Side-chain substitutions in a minibinder against 5-formyltetrahydrofolate cyclo-ligase

Target, 5-formyltetrahydrofolate cyclo-ligase from Bacillota: METKKQIRWEILSIRDALSKEERKKKSDRIKKQLAELPVFEQADQLLIYAGYGSEVETDAIMELAFRKRKLVFCPRVEGKKMQFYQITDLSQLVSGYRSIREPQPQRPWQQKQGDLVIMPGTVFDKEGNRIGYGGGFYDRFLEAHPQVSTAALAYELQLVEPGRIETEKTDQKPACIITEKAIYQIENK

Starting binder, 87 residues: EEEEEELTEEQKKLVKKLKKAMIKRGKKIIKDGGLSDEEIIKKAYKLMKKIIKEEFKIDDDEKLEFLRKLFPKFIKELLKLAKKKRQ

Co-folded model of the target and the binder:
């Protein structure tokens, strides 16, 4: 039986093989599609991860959000809990745990109607199932804030056939998955 | 840049065997010429997984992780060959 760890390693190995140029090209297309979504246009507050390694590059998305006068919040892990804190420019992200850039913990996110959370992940399918990095941080965060809007960013190569991802009742699905090729709307359950 | 870490003689032998097998058998993946880079990457990963598990008989997680981290280097060479063949 294929485990979540095995699928994650497969997809990360493939994603890591993308060149910097390919990652930038795909990430720019993802940004363009995100910018056209009504949920992004209407959000005054954007909660977004700082891309690391071979992940979808989010710096340009954050710069776009700044230009559109959105408040931008990035995650910081404190023990077993993940919280979001405001940044006003990218220089406020400092390398922390595992070289992941994190904000200073001075201006915590205060939830408002229409907030948009941008979710990372390693593996997705078109039913909205997701494999993260193993900490369960987004699942717990979203369980605590069930009314926030969500979208996930992924390269198309991170999508696998339905049925490969073992699911748990506590798993949280994004409302859509944005790749360089398409926006996949996810049916709510 | 790669992190420098001294490899054991066993690790050096495994890397050399894996590299040789991936180069030789990876050329078959690009032989048809109709595959995209993404398709080549996926097939090459499946090939590497098969070699490590079935031919080298390695199922130790540390060794698997070590060998899998080498995949980007192997695929970079294979994609260069694929690009040259398309020309």
């Amino acid at each position: 039986m294929e485990t979540k760890k095995q699928i994650r390693w497969e997809i990360l190995s493939i994603r890591d093989a993308l060149s910097k140029e390919e990652r930038k090209k795909k990430s720019d297309r993802i940004k363009k599609q995100l910018a056209e979504l009504p949920v992004f246009e209407q959000a005054d507050q954007l909660l977004i991860y700082a891309g690391y390694g071979s992940e979808v590059e989010t710096d340009a998305i954050m710069e776009l959000a700044f230009r559109k006068r959105k408040l931008v919040f990035c995650p910081r892990v404190e023990g077993k809990k993940m919280q979001f804190y405001q940044i006003t420019d990218l220089s406020q992200l400092v390398s922390g745990y595992r070289s992941i850039r994190e904000p200073q913990p001075q201006r915590p996110w205060q939830q408002k109607q229409g907030d948009l959370v941008i979710m990372p992940g390693t593996v997705f399918d078109k039913e909205g199932n997701r494999i993260g990095y193993g900490g369960g941080f987004y699942d717990r965060f979203l369980e605590a804030h069930p009314q926030v809007s969500t979208a996930a960013l992924a390269y198309e190569l991170q999508l696998v056939e339905p049925g490969r991802i073992e699911t748990e009742k506590t798993d949280q699905k994004p409302a859509c998955i944005i790749t360089e090729k398409a926006i996949y709307q996810i049916e709510n359950k | 840049e790669e992190e420098e870490e001294e490899l054991t003689e066993e690790q050096k032998k495994l890397v050399k065997k894996l590299k040789k097998a991936m180069i030789k058998r990876g050329k078959k993946i690009i032989k048809d010429g109709g595959l995209s880079d993404e398709e080549i990457i996926k097939k090459a990963y499946k090939l590497m997984k098969k070699i490590i598990k079935e031919e080298f008989k390695i199922d130790d997680d540390e060794k698997l992780e070590f060998l899998r981290k080498l995949f980007p280097k192997f695929i970079k060479e294979l994609l260069k060959l694929a690009k040259k063949k398309r020309q």

The site lies mainly on the target's N-terminal helices. It includes Trp9, Ser13, Ile14 and Ala17 among charged residues such as Lys5, Glu10, Asp16, Glu22, Arg23 and Lys26, with Leu157 and Glu180 joining from later in the chain. All structures and changes in binding described here are predictions, not measurements. Every substitution is in the binder, and each variant is compared with the template, the best design up to that point. The first template is the starting binder, which cannot be placed reliably on the target.

Glu65Asp, in helix 3, is predicted to leave binding about the same. The side chain shortens but keeps its negative charge. The binder's position is uncertain with either residue, so there are no contacts to compare, and Glu65 stays.

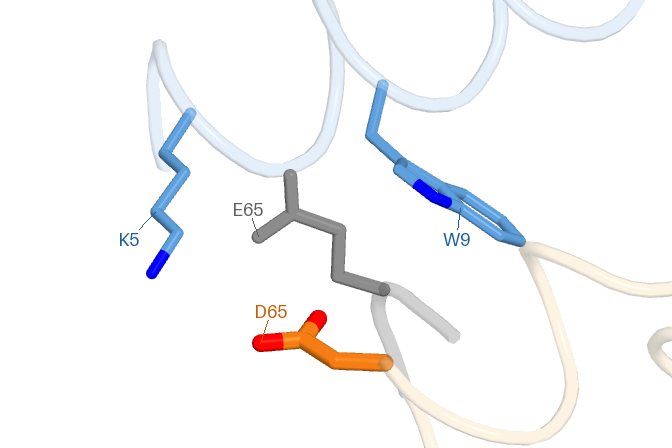
Glu65Asp near target Lys5 and Trp9, with the old side chain in gray, the new one in orange and target residues in blue. Only one of the repeated predictions is pictured each time, with dashes for its possible hydrogen bonds; the text counts only contacts that most of the models share.

Tyr45Lys, in helix 2, is predicted to impair binding. A broad aromatic ring gives way to a flexible, positively charged chain. The ring may offer a better surface for packing, although neither design docks clearly enough to show this.

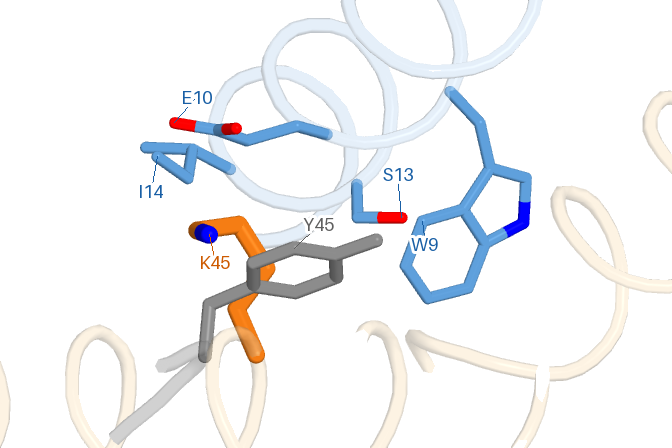
Tyr45Lys with target Trp9, Glu10, Ser13 and Ile14.

With Asp61Gln + Phe71Tyr, both in helix 3, predicted binding is impaired. One substitution removes a negative charge and the other adds a hydroxyl to a nonpolar ring. The complex remains ill defined, and the loss cannot be assigned to either one.

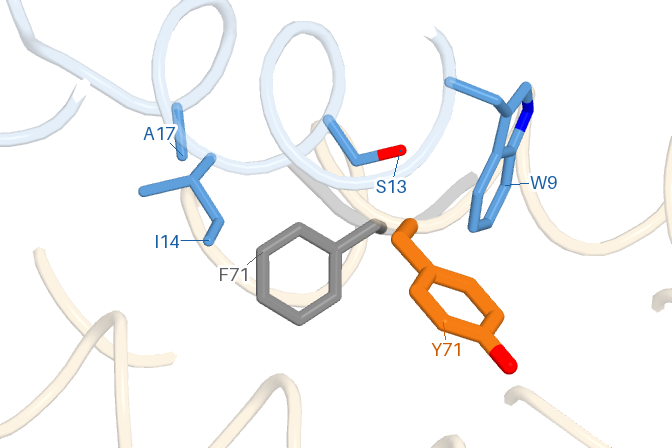
Phe71Tyr with target Trp9, Ser13, Ile14 and Ala17.

Ile41Met, in helix 2, makes little difference to predicted binding. Methionine is hydrophobic and close to isoleucine in volume, though unbranched and more flexible. The exchange does not settle the binder on the target, and the template keeps Ile41.

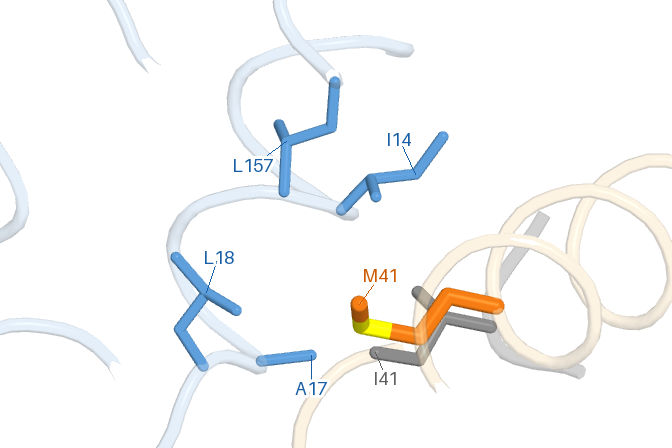
Ile41Met with target Ile14, Ala17, Leu18 and Leu157.

Lys49His + Phe71Tyr is predicted to impair binding. Helix 2 trades a long cationic side chain for a mostly neutral ring, while helix 3 again gains a hydroxyl. Both unfavorable pairs share Tyr71, which makes it a suspect, but it is not tested alone and no dependable contacts are available.

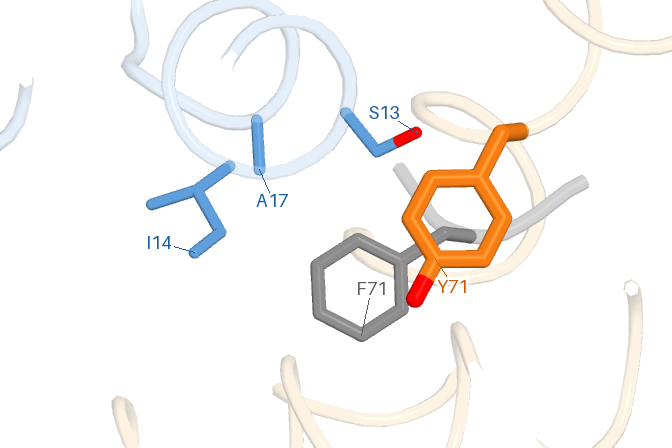
Phe71Tyr with target Ser13, Ile14 and Ala17.

Glu38Asp, in helix 2, is predicted to improve binding greatly. The binder now adopts a well-defined position, in which Asp38 forms a salt bridge with target Lys26 while lying near the like-charged target Glu180. Because the charge is unchanged, the gain presumably comes from geometry: the shorter side chain may hold its carboxylate at a better spot between these two neighbors. This variant becomes the template, with helices 2 and 3 lying against the target.

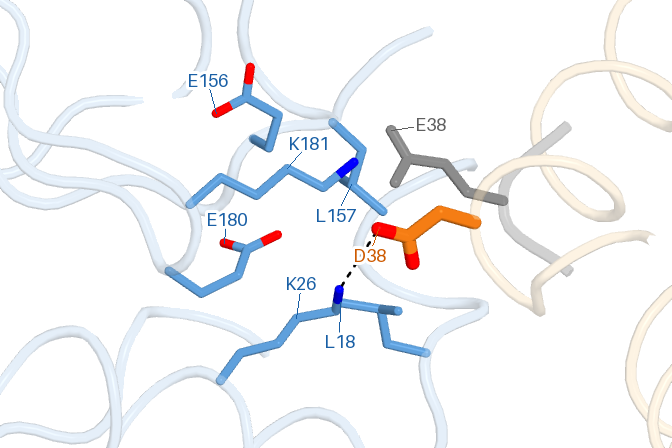
Glu38Asp with target Leu18, Lys26, Glu156, Leu157, Glu180 and Lys181.

Asp38Tyr + Pro72Tyr causes a large impairment in predicted binding, and the defined docking is lost. In the template, binder Asp38 pairs with target Lys26, and binder Pro72 in helix 3 rests against target Asp16. Tyrosine cannot make the salt bridge and needs much more room at both positions. Either substitution, or both, could be responsible.

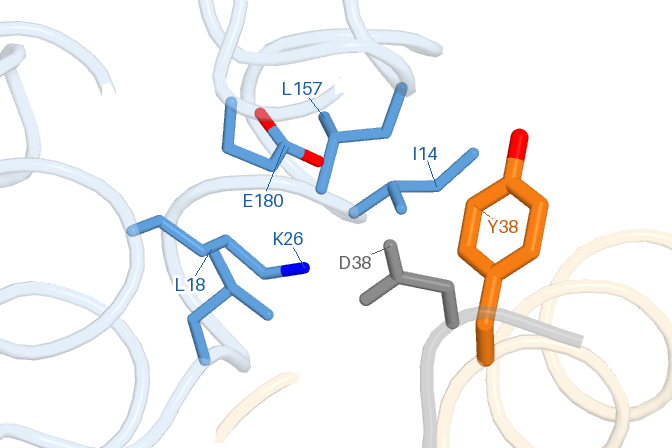
Asp38Tyr with target Ile14, Leu18, Lys26, Leu157 and Glu180.

Asp37Arg, in helix 2, is predicted to impair binding. The original aspartate sits close to target Glu22, an apparently repulsive pairing, whereas the arginine lies against that glutamate and forms a salt bridge with it. These contacts do not explain the result. They show that a better-looking local charge pair need not give a better design.

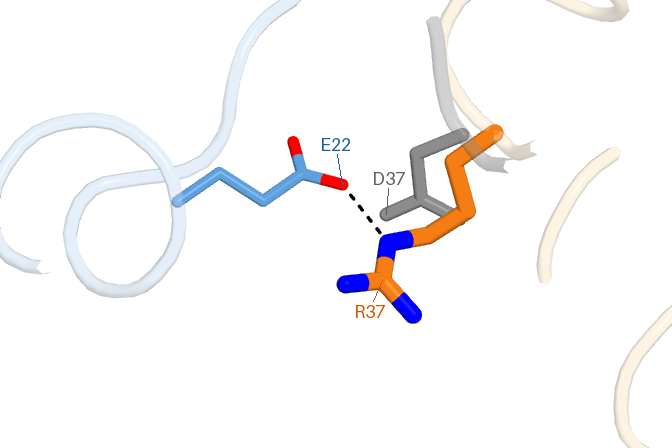
Asp37Arg with target Glu22.

For Lys69Arg, in helix 3, predicted binding is essentially unchanged. The lysine only grazes target Ser13, and the arginine makes no consistent contact. An exchange that preserves charge at the edge of the interface probably has little to gain or lose, and Lys69 is retained.

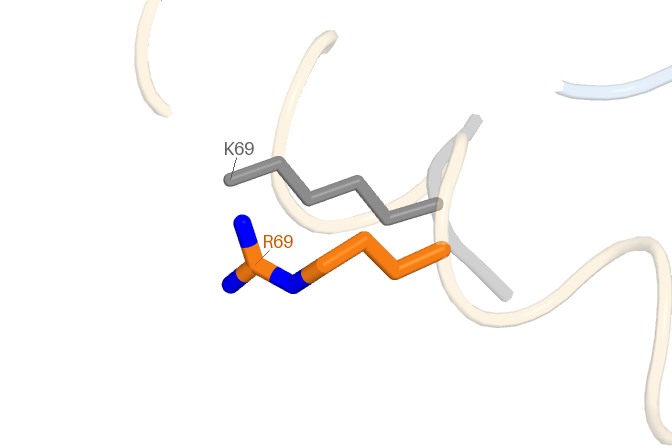
Lys69Arg, with no target residue near enough to be drawn.

Ile41Trp is predicted to impair binding severely. In the template, the isoleucine nestles against target Ile14 and Ala17; with tryptophan, the binder no longer has a reliable placement. The large, rigid indole probably does not fit this nonpolar patch. The neutral result for the smaller methionine is compatible with a size limit, although it comes from a template whose position was uncertain.

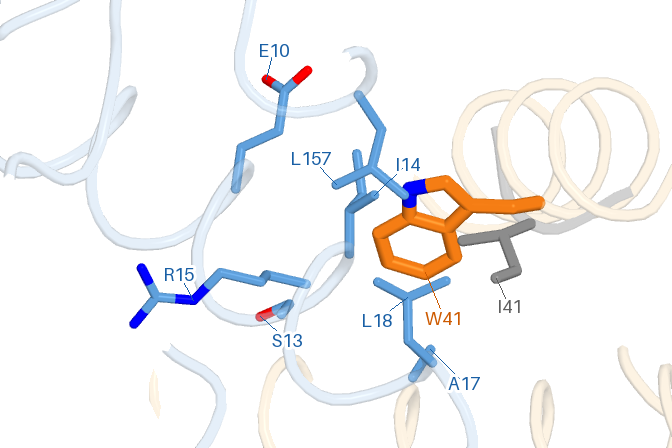
Ile41Trp overlaid on the template's pose, with nearby target residues including Ile14, Ala17, Leu18 and Leu157.

The helix 3 pair Glu65Gln + Arg68Leu impairs predicted binding. The glutamine lies against target Trp9 as the glutamate did, but the leucine loses a backbone hydrogen bond that linked binder Arg68 with target Ser13 and finds no lasting replacement. Elsewhere, binder Lys69 comes to touch target Trp9, while binder Phe71 and Pro72 lose their respective contacts with target Ala17 and Asp16. Helix 3 thus appears to shift. Removal of the arginine is a plausible cause, though the pair does not isolate it.

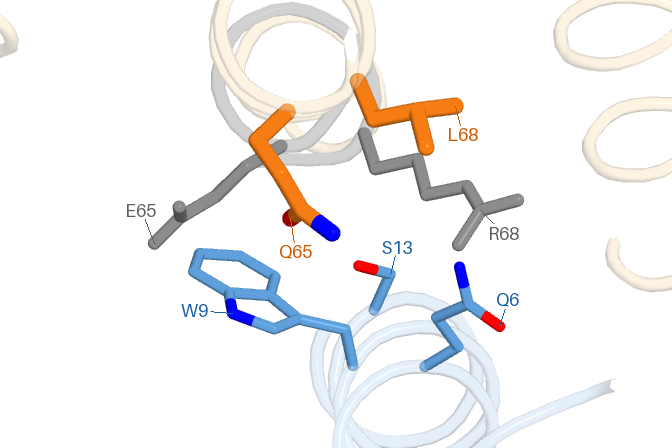
Glu65Gln + Arg68Leu with target Gln6, Trp9 and Ser13.

Tyr45Asn is predicted to impair binding. The tyrosine spans target Glu10, Ser13 and Ile14, whereas the small, polar asparagine reaches only Ile14. Binder Lys49 gains contact with target Glu10, and binder Arg68 with target Leu12 and Ser13, but these apparently do not compensate. Together with the lysine result, this suggests that the position benefits from a broad ring lying across the target helix.

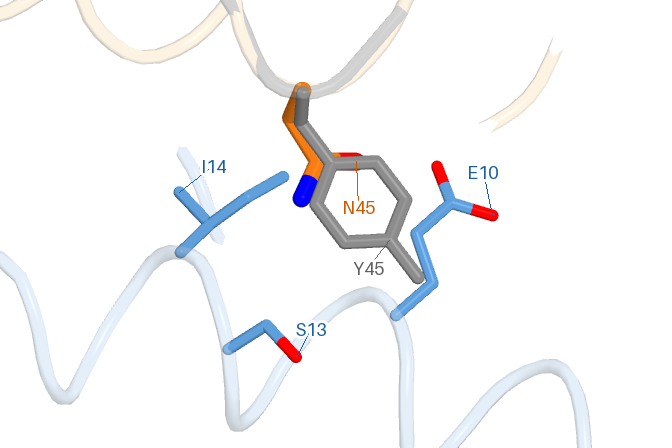
Tyr45Asn with target Glu10, Ser13 and Ile14.

Predicted binding is strongly impaired by Tyr45Arg + Leu79Phe, and the binder's placement becomes uncertain. The first substitution removes the ring that covers target Glu10, Ser13 and Ile14. The second enlarges a helix 3 residue that only brushes target Ala17. The outcome agrees with the other replacements of binder Tyr45, but the added bulk at position 79 may also contribute.

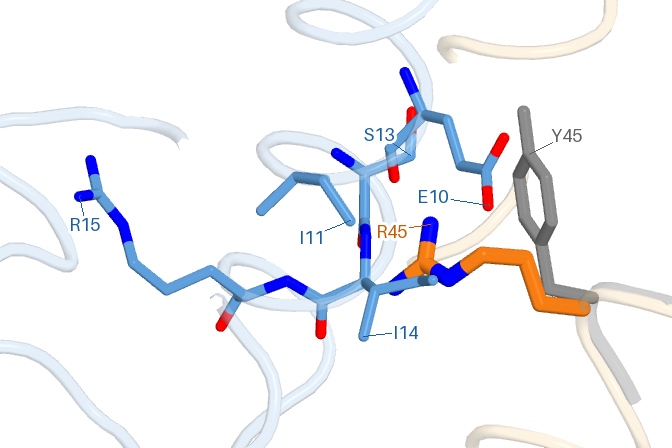
Tyr45Arg overlaid on the template's pose, with target Glu10, Ile11, Ser13, Ile14 and Arg15.

Leu64Phe + Leu78Glu, both in helix 3, is predicted to improve binding greatly. Binder Leu64 had no persistent target contact, but the phenylalanine reaches target Trp9, whose indole offers a good surface for another aromatic ring. Position 78 makes no lasting contact as either leucine or glutamate.

The surrounding interface also adjusts. Binder Lys42 now meets target Ile14, binder Lys76 hydrogen-bonds to the backbone of target Asp16, and binder Arg68 exchanges its backbone hydrogen bond with target Ser13 for a different hydrogen bond to that residue. Binder Phe71 loses contact with target Ala17. The new aromatic contact is the most direct explanation for the gain, but an indirect effect of Glu78 cannot be excluded. Both substitutions enter the template.

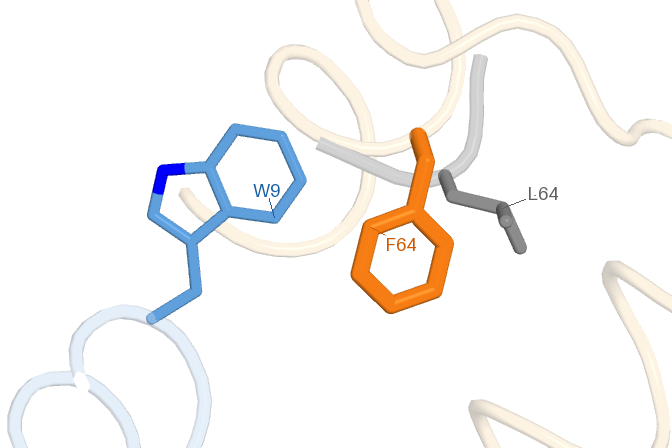
Leu64Phe with target Trp9.

Asp61Glu has no clear effect on predicted binding. The aspartate forms a salt bridge with target Lys5 and lies against target Trp9, while the longer glutamate keeps only the tryptophan contact. This particular salt bridge therefore seems dispensable, at least when the negative charge and the packing remain. The template keeps Asp61.

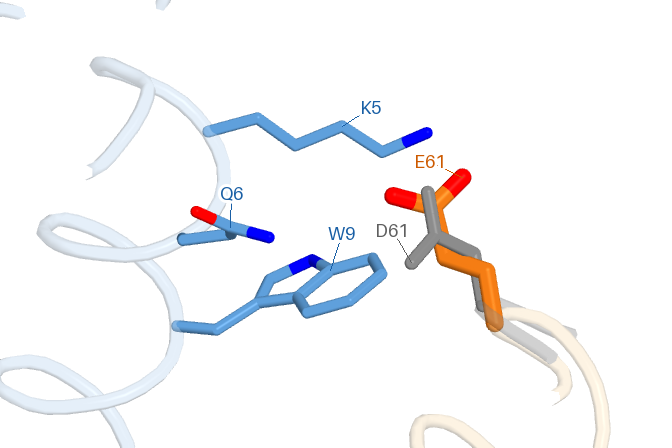
Asp61Glu with target Lys5, Gln6 and Trp9.

Tyr45Asn + Asp61Ser is predicted to impair binding sharply, and the complex loses its defined arrangement. The replaced residues had touched target Glu10, Ser13 and Ile14 from helix 2, and target Lys5 and Trp9 from helix 3. Asn45 alone was already unfavorable in the previous template. Shrinking position 61 as well may weaken both helices' hold at once, although the serine's share is unknown.

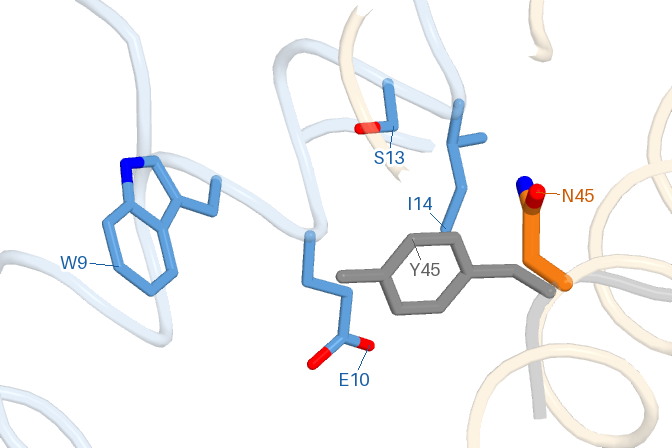
Tyr45Asn overlaid on the template's pose, with target Trp9, Glu10, Ser13 and Ile14.

With Gly34Lys, in the loop before helix 2, predicted binding stays much the same. Neither residue engages the target consistently, so the added side chain and positive charge probably have little to act on. Gly34 is retained.

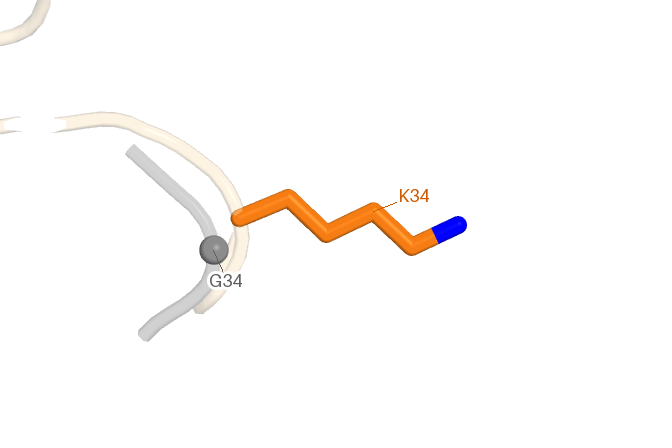
Gly34Lys, with no target residue within drawing range.

Asp37Arg + Tyr45Phe is predicted to impair binding substantially. The arginine again replaces a like-charge approach to target Glu22 with packing and a salt bridge. The phenylalanine covers target Glu10, Ser13 and Ile14 just as the tyrosine does, and binder Lys49 gains a salt bridge with target Glu10. Nothing in these contacts accounts for the loss. Arg37 was unfavorable alone in the previous template, and the missing tyrosine hydroxyl may add to the cost, but Phe45 is not tested separately.

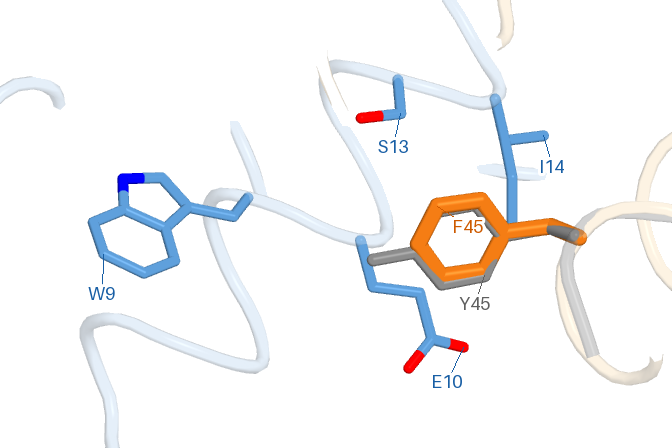
Tyr45Phe with target Trp9, Glu10, Ser13 and Ile14.

The best design overall carries Glu38Asp + Leu64Phe + Leu78Glu. It is predicted to bind far better than the starting binder and has a confidently modelled interface.

Final binder: EEEEEELTEEQKKLVKKLKKAMIKRGKKIIKDGGLSDDEIIKKAYKLMKKIIKEEFKIDDDEKFEFLRKLFPKFIKEELKLAKKKRQ

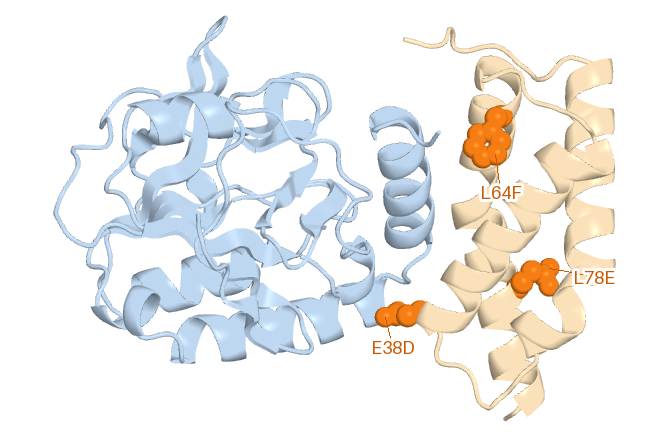
The final complex, with the target in pale blue, the binder in pale orange and the side chains that differ from the start as orange spheres.

For this target, the predictions favor two binder helices that cover the stretch from target Trp9 to Ala17, with a salt bridge to one side. On binder helix 2, they favor a short acidic residue at position 38 facing target Lys26, a medium-sized hydrophobic residue at 41 against target Ile14 and Ala17, and tyrosine at 45 across target Glu10, Ser13 and Ile14. Binder Lys42 extends the packing to target Leu157.

On binder helix 3, the favored arrangement surrounds target Trp9 with an aromatic ring at position 64, acidic residues at 61 and 65, and Arg68. Binder Glu65 hydrogen-bonds to that tryptophan, and Arg68 to target Ser13. Binder Phe71, Pro72, Ile75 and Lys76 continue the interface over target Ser13, Asp16 and Ala17. Support for these side chains comes mostly from modelled contacts and paired substitutions, and Phe64 is favored only as tested, together with Glu78. Binder positions 34 and 69 appear tolerant of the changes tried.

The predictions disfavor tryptophan at binder position 41, lysine or asparagine at 45, and arginine at 37 despite its salt bridge. Every other variant that replaces binder Tyr45 also fares worse, as do the pairs that remove Arg68, add a hydroxyl at 71, or put tyrosine at 38 and 72. The like-charge approaches of binder Asp37, Asp38 and Lys76 to target Glu22, Glu180 and Arg23, respectively, all persist in the best design, so such a pairing is not by itself a reason to replace a residue.